Substitutions in a minibinder against an Ahniella FHA domain

A loop leucine of the target, ringed by side chains from two binder helices, sat at the centre of this site. The target was an FHA domain-containing protein from Ahniella, possibly one domain of it, and the binder was an 87-residue minibinder. However reasonable they look, all structures and binding effects here were computed, not measured.

Target sequence: MLRIRIRFLSGSKEGTVEVFPTARYDCLYFGRDASCDVRFHPDQDPMVSRNHAVLEWRPQDGPQPVRVLLSDLLSSNGTFLNDRPVREATVVFSGDLVRFGRGGPLVRIELERAEPRDGEERPAVRQTQEMPRAEVADTQRRKIPNEP

Starting binder: MPYYYYYEFMEELEEFREELRSRRGRSRRARRRMRMIDTIKDQFMESGRGVLESIRRRLELYRRRARDEEEDEDLDELIRIVERVLR

The predicted pose of the binder on its target:
Amino acid sequence: MLRIRIRFLSGSKEGTVEVFPTARYDCLYFGRDASCDVRFHPDQDPMVSRNHAVLEWRPQDGPQPVRVLLSDLLSSNGTFLNDRPVREATVVFSGDLVRFGRGGPLVRIELERAEPRDGEERPAVRQTQEMPRAEVADTQRRKIPNEP
Amino acid sequence: MPYYYYYEFMEELEEFREELRSRRGRSRRARRRMRMIDTIKDQFMESGRGVLESIRRRLELYRRRARDEEEDEDLDELIRIVERVLR
């Protein structure tokens, strides 16, 4: 099962990470509105609309077991995926950067597999998530980046 | 700007929002459309009529990618509401 991590790289929440298990959420709303799942500061993040963007997912066949799509909710200042404006529902991959408003907060979307383990191993590691190179894996055969 | 068309526009958006809620209140698609309606209302309150052409064009792009008839019809209705004010 995947977990979606929202890592704030700038803006009022810079340095924080919020984690959303895909089994408990069917989408994530981003915005300054109190009802959003990923909530931005109402005063300190003025480039973010009250209802700015939504991340949705559904199962799919293929190497990544879910298809994750980002859509802009007609935000005043736009939504940008890897510096390109989002004009229609757009596929997101792990490591992608999303900016909420030109000059607004930047987050990195991280998709990680939650393995059947508890805290027994840790650091990080994601295992071989495809990010860096890495390695591969498994030396870690037990790795996950947040890891941990 | 004339307060009559402002009021009529906001009422039409709210009527459509309520129709979506009563038709499929908790579906993901209906929730997304209701939030888009809320965004249109916010932008109109903030920037007035001048933002509506940009909103109409963005709705048209979404409609070209509609995945089924319900999504196409919902987006078409939003576009019609916006176009009535732009006339």
């Amino acid at each position: 099962m995947l977990r979606i991590r929202i890592r704030f790289l700038s803006g009022s929440k810079e340095g924080t990470v919020e984690v959303f298990p895909t089994a408990r959420y069917d989408c994530l709303y981003f915005g300054r509105d109190a009802s959003c799942d990923v909530r931005f500061h109402p005063d300190q993040d003025p480039m973010v609309s009250r209802n700015h963007a939504v991340l949705e997912w559904r199962p799919q066949d293929g190497p990544q077991p879910v298809r994750v799509l980002l859509s802009d909710l007609l935000s005043s200042n736009g939504t940008f995926l890897n510096d390109r404006p989002v004009r229609e529902a757009t596929v997101v991959f792990s490591g992608d950067l999303v900016r909420f408003g030109r000059g607004g907060p930047l987050v990195r979307i991280e998709l990680e597999r939650a393995e059947p383990r508890d805290g027994e191993e840790r650091p990080a590691v994601r295992q071989t998530q495809e990010m860096p190179r890495a390695e591969v894996a498994d030396t870690q055969r037990r790795k996950i980046p947040n890891e941990p | 700007m004339p307060y009559y068309y402002y009021y009529e526009f906001m009422e039409e958006l709210e009527e459509f929002r309520e129709e979506l809620r009563s038709r499929r209140g908790r579906s993901r698609r209906a929730r997304r459309r209701m939030r888009m309606i809320d965004t249109i209302k916010d932008q109109f309150m903030e920037s007035g009529r001048g933002v509506l052409e940009s909103i109409r064009r963005r709705l048209e792009l979404y409609r070209r990618r509609a995945r089924d008839e319900e999504e196409d019809e919902d987006l078409d209705e939003l576009i019609r509401i916006v176009e009535r004010v732009l006339r």

That leucine, target Leu74, met binder helices 2 and 3, with charged and polar target residues around it. Every substitution was in the binder, and each variant was compared with the parent, the best design so far.

Arg58Gln underperformed in silico. In helix 3, the arginine had formed a salt bridge with target Asp72, lain against Leu74 and hydrogen-bonded to the Ser75 backbone. The variant could not be placed reliably, perhaps because glutamine lacks the reach and charge for those roles.

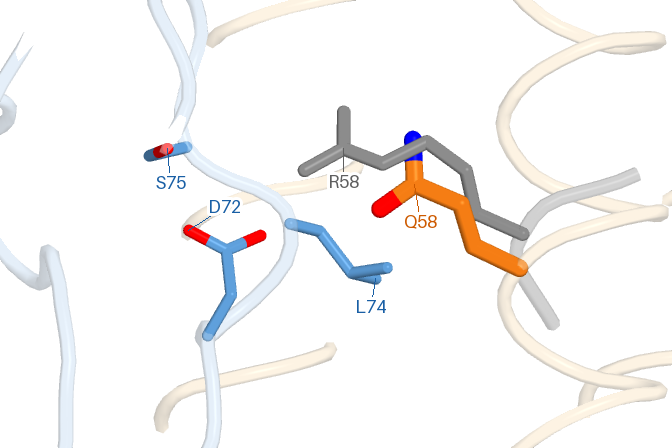
Arg58Gln by target Asp72, Leu74 and Ser75, with the old side chain gray, the new one orange and target residues blue. Only one of the repeated predictions is pictured each time, with dashes for its possible hydrogen bonds; only those that persist from model to model count as bonds in the text.

Asp38Tyr+Leu61Glu left predicted affinity about level. Before and after, position 38 in helix 2 only grazed target Asn51, and position 61 in helix 3 only grazed target Arg87. The glutamate found no salt bridge, and the parent was kept.

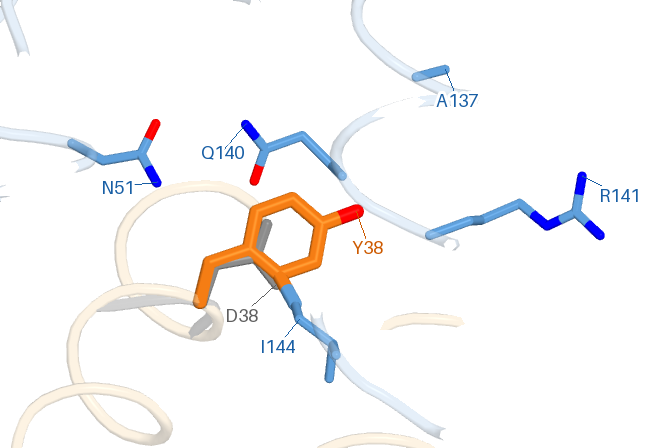
Asp38Tyr near target Asn51, Gln140 and Arg141, with the old binder laid onto the new pose.

With Arg32Tyr+Arg35Ser, predicted affinity fell sharply. In helix 2, Arg32 had paired with target Glu56 and touched Leu73, while Arg35 had rested on target Tyr29 and hydrogen-bonded to Ser35 and Asn51. No dependable binding mode emerged, and the two losses could not be separated.

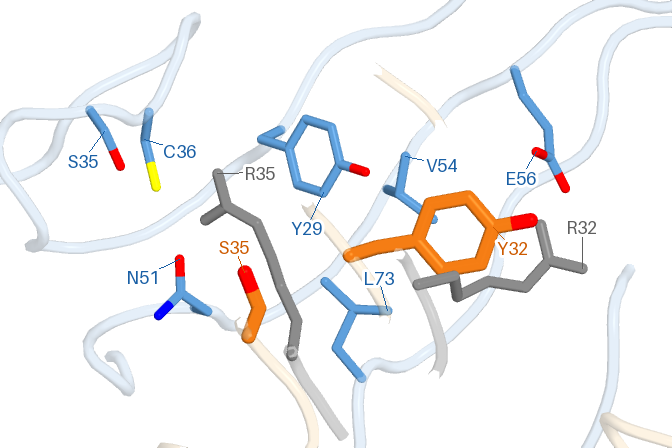
Arg32Tyr+Arg35Ser by target Tyr29, Ser35, Asn51, Glu56 and Leu73.

Arg28Trp+Arg35Gly was predicted to diminish binding. Arg28, in helix 2, had hydrogen-bonded to the backbone of target Asp26 and Trp57. The variant's placement was uncertain, but glycine could supply none of the side-chain contacts of Arg35 and also tends to weaken helices.

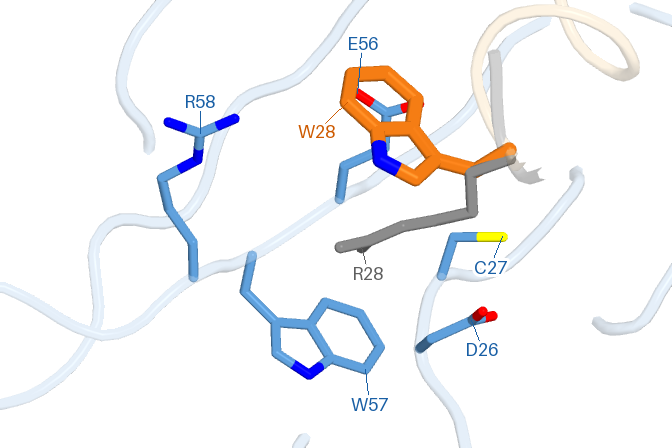
Arg28Trp by target Asp26, Cys27, Glu56 and Trp57, with the variant laid onto the earlier design's pose.

Arg31Ile+Arg65Lys+Arg67Ala performed much like the parent in silico and was set aside. Position 31 traded its salt bridge with target Asp26 for a faint touch on Tyr29, and Lys65 kept the contact with target Glu88 without the salt bridge. Ala67 removed a loop charge near the target's Arg58. Either these peripheral charges mattered little or their effects cancelled.

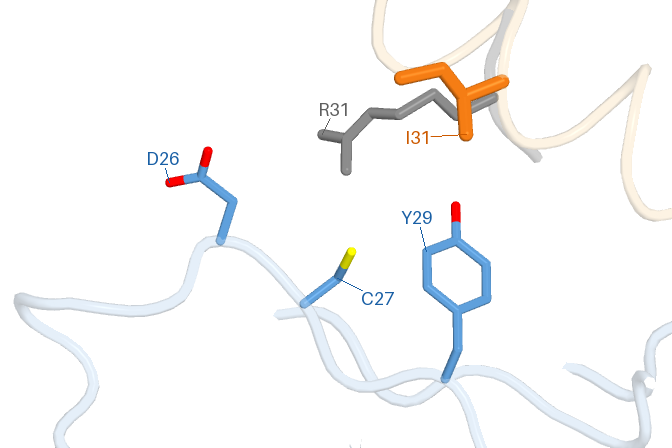
Arg31Ile by target Asp26, Cys27 and Tyr29.

Thr39Ser+Leu61Arg outperformed in silico and became the parent. In helix 2, Thr39 had hydrogen-bonded to the backbone of target Asn51 and Leu73, whereas serine bonded to that of Leu73 and Leu74. Arg61 settled against target Arg87 despite their like charges. A smaller hydroxyl side chain may have fitted the loop better, but neither substitution was tested alone.

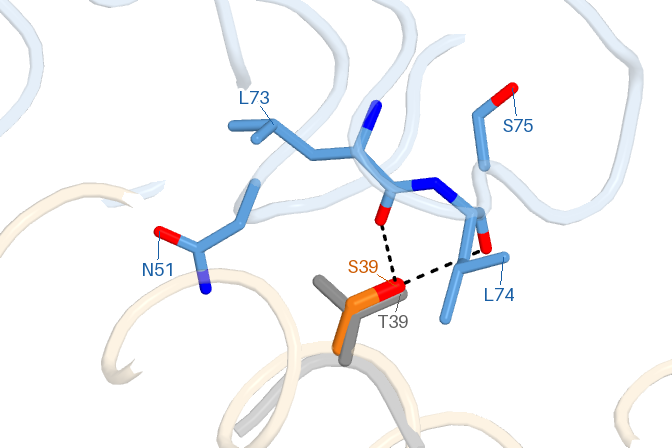
Thr39Ser by target Asn51, Leu73, Leu74 and Ser75.

Predicted affinity rose with Arg28Leu, which was carried forward. The arginine's backbone hydrogen bonds gave way to leucine packing against target Asp26, Cys27 and Glu56. A compact nonpolar side chain apparently suited this strand surface, which includes a cysteine.

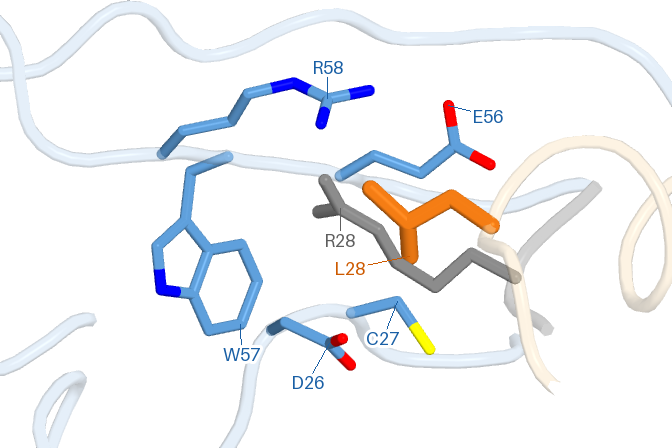
Arg28Leu by target Asp26, Cys27, Glu56 and Trp57.

Arg26Glu+Arg35Leu was less likely to bind, by the model. Loop position 26 had no lasting target contact in either form. Leu35 still reached target Tyr29 but could not replace the hydrogen bonds to Ser35 and Asn51, a plausible cause. The salt bridge from binder Arg31 to target Asp26 also disappeared.

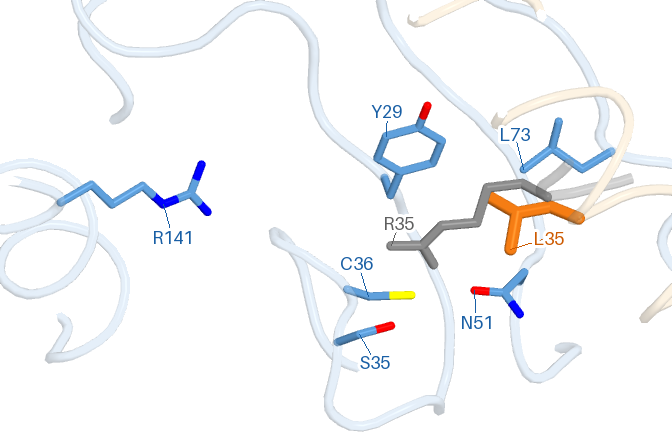
Arg35Leu by target Tyr29, Ser35, Asn51 and Leu73.

Arg26Lys+Ile40Thr was predicted to diminish binding. Position 26 again made no stable contact. In helix 2, Ile40 had packed against target Leu74, which the smaller, more polar threonine hardly reached. Thinner cover over that leucine was the likelier explanation, though it was not isolated.

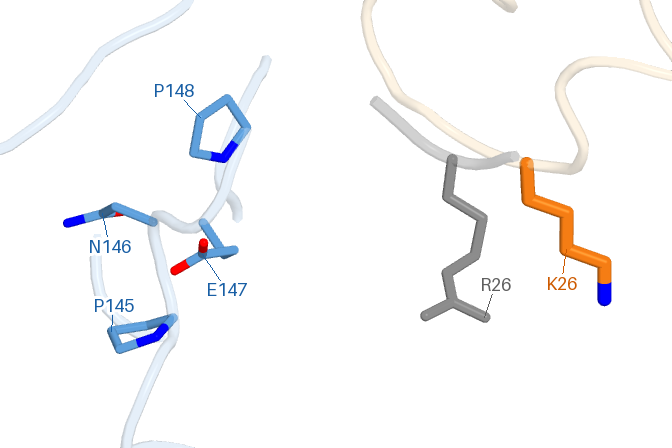
Arg26Lys near target Pro145, Asn146, Glu147 and Pro148.

Gly25Lys+Met36Gly+Tyr62Asn underperformed by a wide margin in silico. Gly25 had sat in a loop without a regular partner, but Met36 and Tyr62 had flanked target Leu74 from helices 2 and 3, the tyrosine also hydrogen-bonding to the Asp72 backbone. The model found no convincing complex, probably because much of the leucine's nonpolar surround was gone.

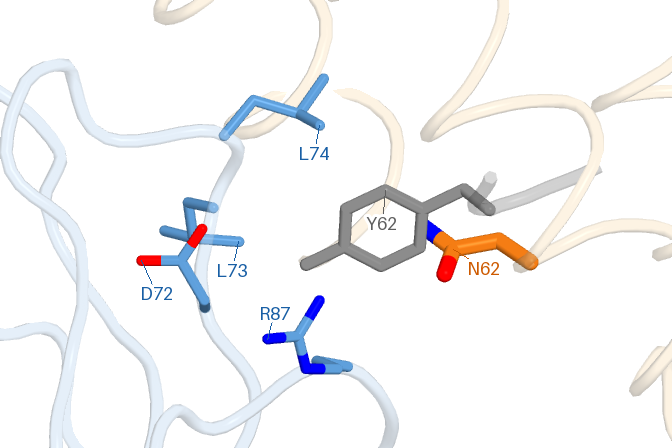
Tyr62Asn by target Asp72, Leu73, Leu74 and Arg87.

Arg32Leu+Arg35Asn was far less likely to bind, by the model. Leu32 kept the contact with target Val54 but lost the Glu56 salt bridge. Asn35 touched Leu73 yet no longer reached Tyr29, Ser35 or Asn51, suggesting that a short polar group could not stand in for arginine. Binder Asp42 also lost hold of target Arg50 and Asn51.

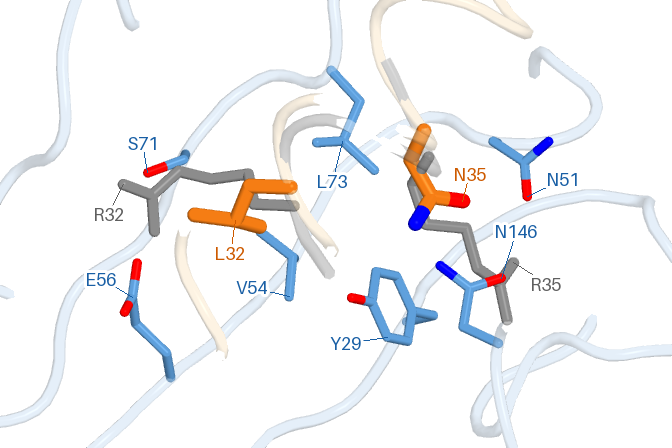
Arg32Leu+Arg35Asn by target Tyr29, Asn51, Val54, Glu56 and Leu73.

Arg26Ile made no appreciable difference to predicted affinity and was not kept. Where arginine had no consistent partner, isoleucine met target Glu130 in a shifted pose. Binder Asp42 gained a salt bridge with target Arg50 but lost its bond to Asn51, and such exchanges may have balanced out.

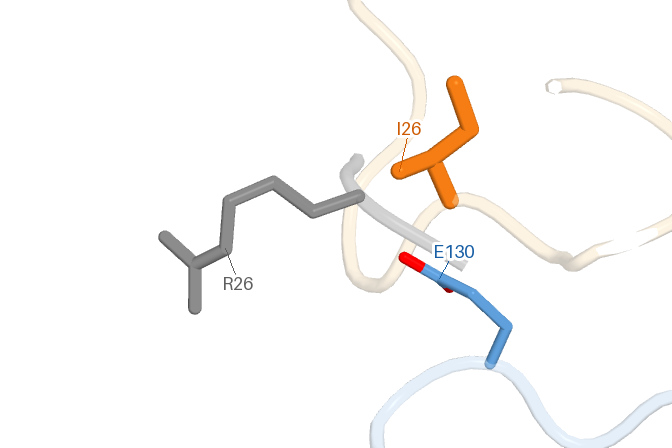
Arg26Ile by target Glu130, with the old binder laid onto the new pose.

Asp42Tyr was predicted to diminish binding severely. The helix 2 aspartate had lain against target Arg50 and hydrogen-bonded to Asn51. The variant had no reliable placement, so the reason could only be inferred: a bulky, neutral ring was a poor match for a spot beside a positive charge.

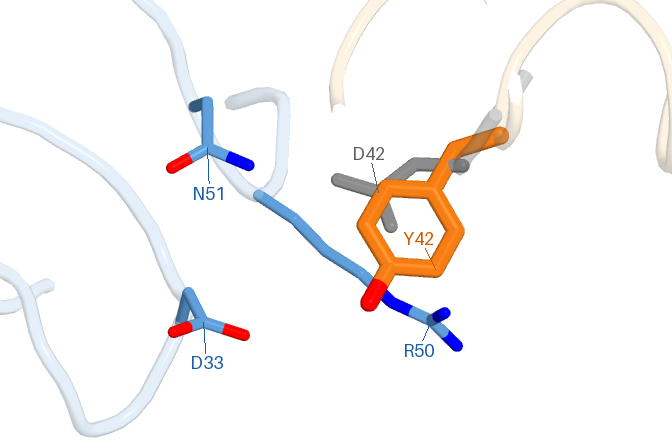
Asp42Tyr by target Asp33, Arg50 and Asn51.

Predicted affinity fell steeply with Arg35Gln+Asp38Lys+Glu46Asp. All lay in helix 2, where Arg35 had held its hydrogen-bond network, Asp38 had skimmed target Asn51, and Glu46 had formed salt bridges with target Arg32 and Arg50. The binding mode became uncertain. Losing Arg35, adding a positive charge and shortening the acid could each have contributed.

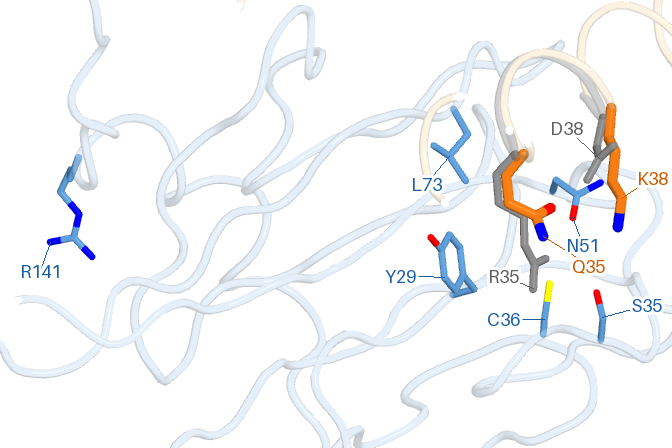
Arg35Gln+Asp38Lys by target Tyr29, Ser35, Asn51 and Arg141.

Gly25Tyr+Arg32Met+Ser47Arg was predicted to boost binding and became the parent. Tyr25, like the glycine, made no persistent contact, and Arg47 came only lightly into range of target Ser76 and Asn77. Met32 stayed on target Val54 without the Glu56 salt bridge, which therefore seemed dispensable. Binder Met36 gained target Leu73, Ser39 packed against Leu74, and Asp42 paired with Arg50, although other contacts were lost. No single substitution could be credited.

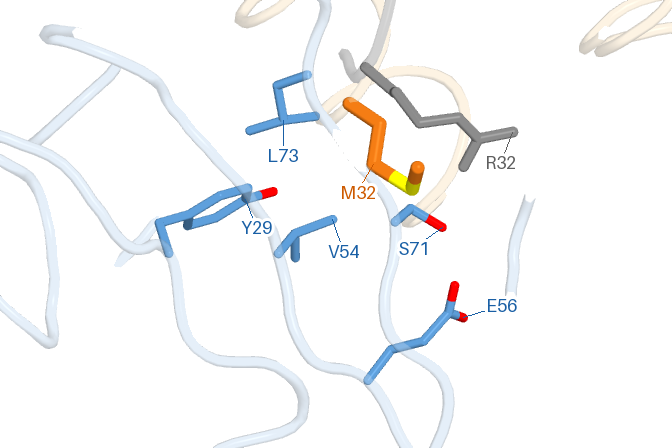
Arg32Met by target Tyr29, Val54, Glu56, Ser71 and Leu73.

Arg32Met's neighbour one helical turn along was changed in Met36Leu, which underperformed in silico. Both side chains lay against target Leu73 and Leu74, but the pose shifted and binder Tyr62 moved from target Glu88 to Leu74. The contacts did not clearly explain the result, though branched leucine may have fitted less easily than flexible methionine.

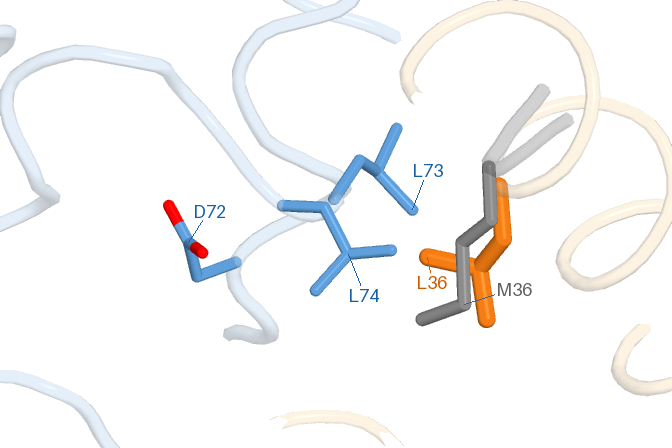
Met36Leu by target Asp72, Leu73 and Leu74.

Gln43Asn was about as likely to bind as the parent, by the model, and was not adopted. This helix 2 amide kept its hydrogen bond to the target Leu74 backbone and turned its contact with Ser76 into a hydrogen bond. Binder Glu46 and Arg47 also bonded to Ser76, without evident benefit.

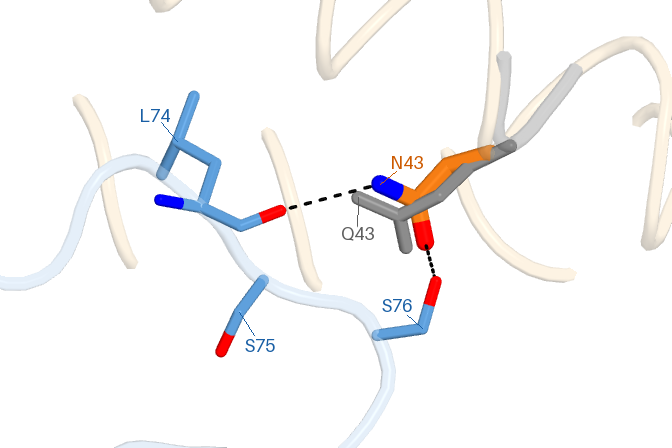
Gln43Asn by target Leu74, Ser75 and Ser76.

Ser39Ala lowered predicted affinity. Serine had hydrogen-bonded to the backbone of target Asn51 and Leu73 and packed against Leu74, while alanine only brushed them. This pointed to a need for the hydroxyl, which the earlier threonine had also offered, beyond small size alone.

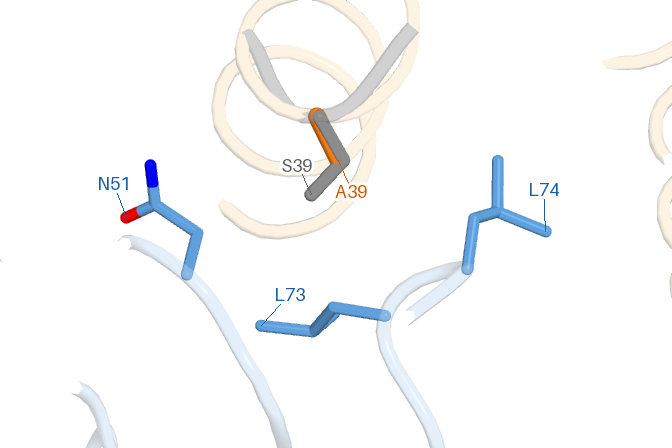
Ser39Ala by target Asn51, Leu73 and Leu74.

Arg26Ile+Arg65Gln left predicted binding essentially unchanged, so the parent stayed. Position 26 lost a salt bridge it had by then formed with target Glu147. In a shifted pose, Gln65 gave up the salt bridge with target Glu88 but packed against Glu88 and Ala89 and hydrogen-bonded to the Ala89 backbone, perhaps in compensation.

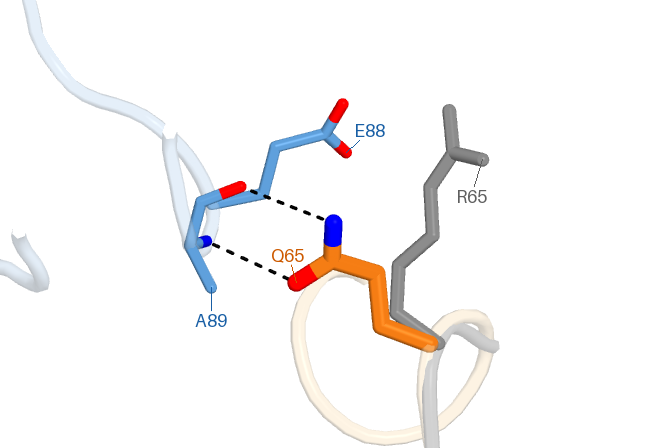
Arg65Gln by target Glu88 and Ala89, with the old binder laid onto the new pose.

The best design carried Gly25Tyr+Arg28Leu+Arg32Met+Thr39Ser+Ser47Arg+Leu61Arg. It far outperformed the start in silico, and its interface was modelled with confidence.

Final binder: MPYYYYYEFMEELEEFREELRSRRYRSLRARMRMRMIDSIKDQFMERGRGVLESIRRRLERYRRRARDEEEDEDLDELIRIVERVLR

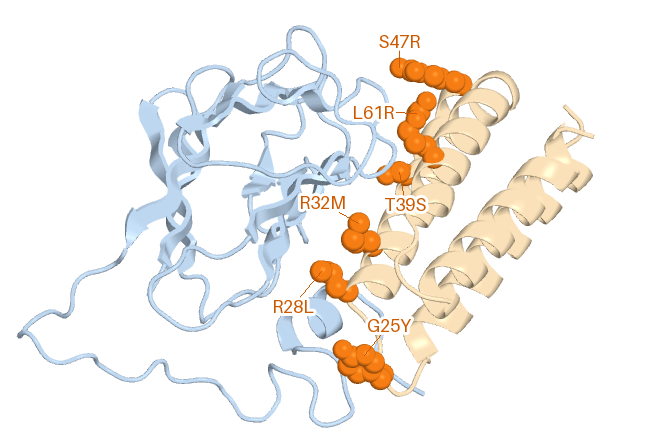
The whole final complex, with the target pale blue, the binder pale orange and side chains that differ from the start as orange spheres.

The predictions favored a nonpolar cradle for target Leu73 and Leu74, built from binder Met36, Ile40, Leu59 and the adjacent Tyr62. Around it they favored a small hydroxyl at 39 and an amide at 43 for the loop backbone, Arg58 for target Asp72, and Asp42 for target Arg50. Arg35, spanning target Tyr29, Ser35 and Asn51, also looked important: every variant lacking it fared worse, although it was never replaced alone. Toward the target's strands, the model preferred leucine to arginine at 28 and accepted methionine at 32, while positions 26, 31 and 65 appeared more tolerant. The predictions argued against shrinking the cradle, putting leucine at 36, removing the hydroxyl at 39, placing an aromatic ring at 42 or giving up the arginines at 35 and 58.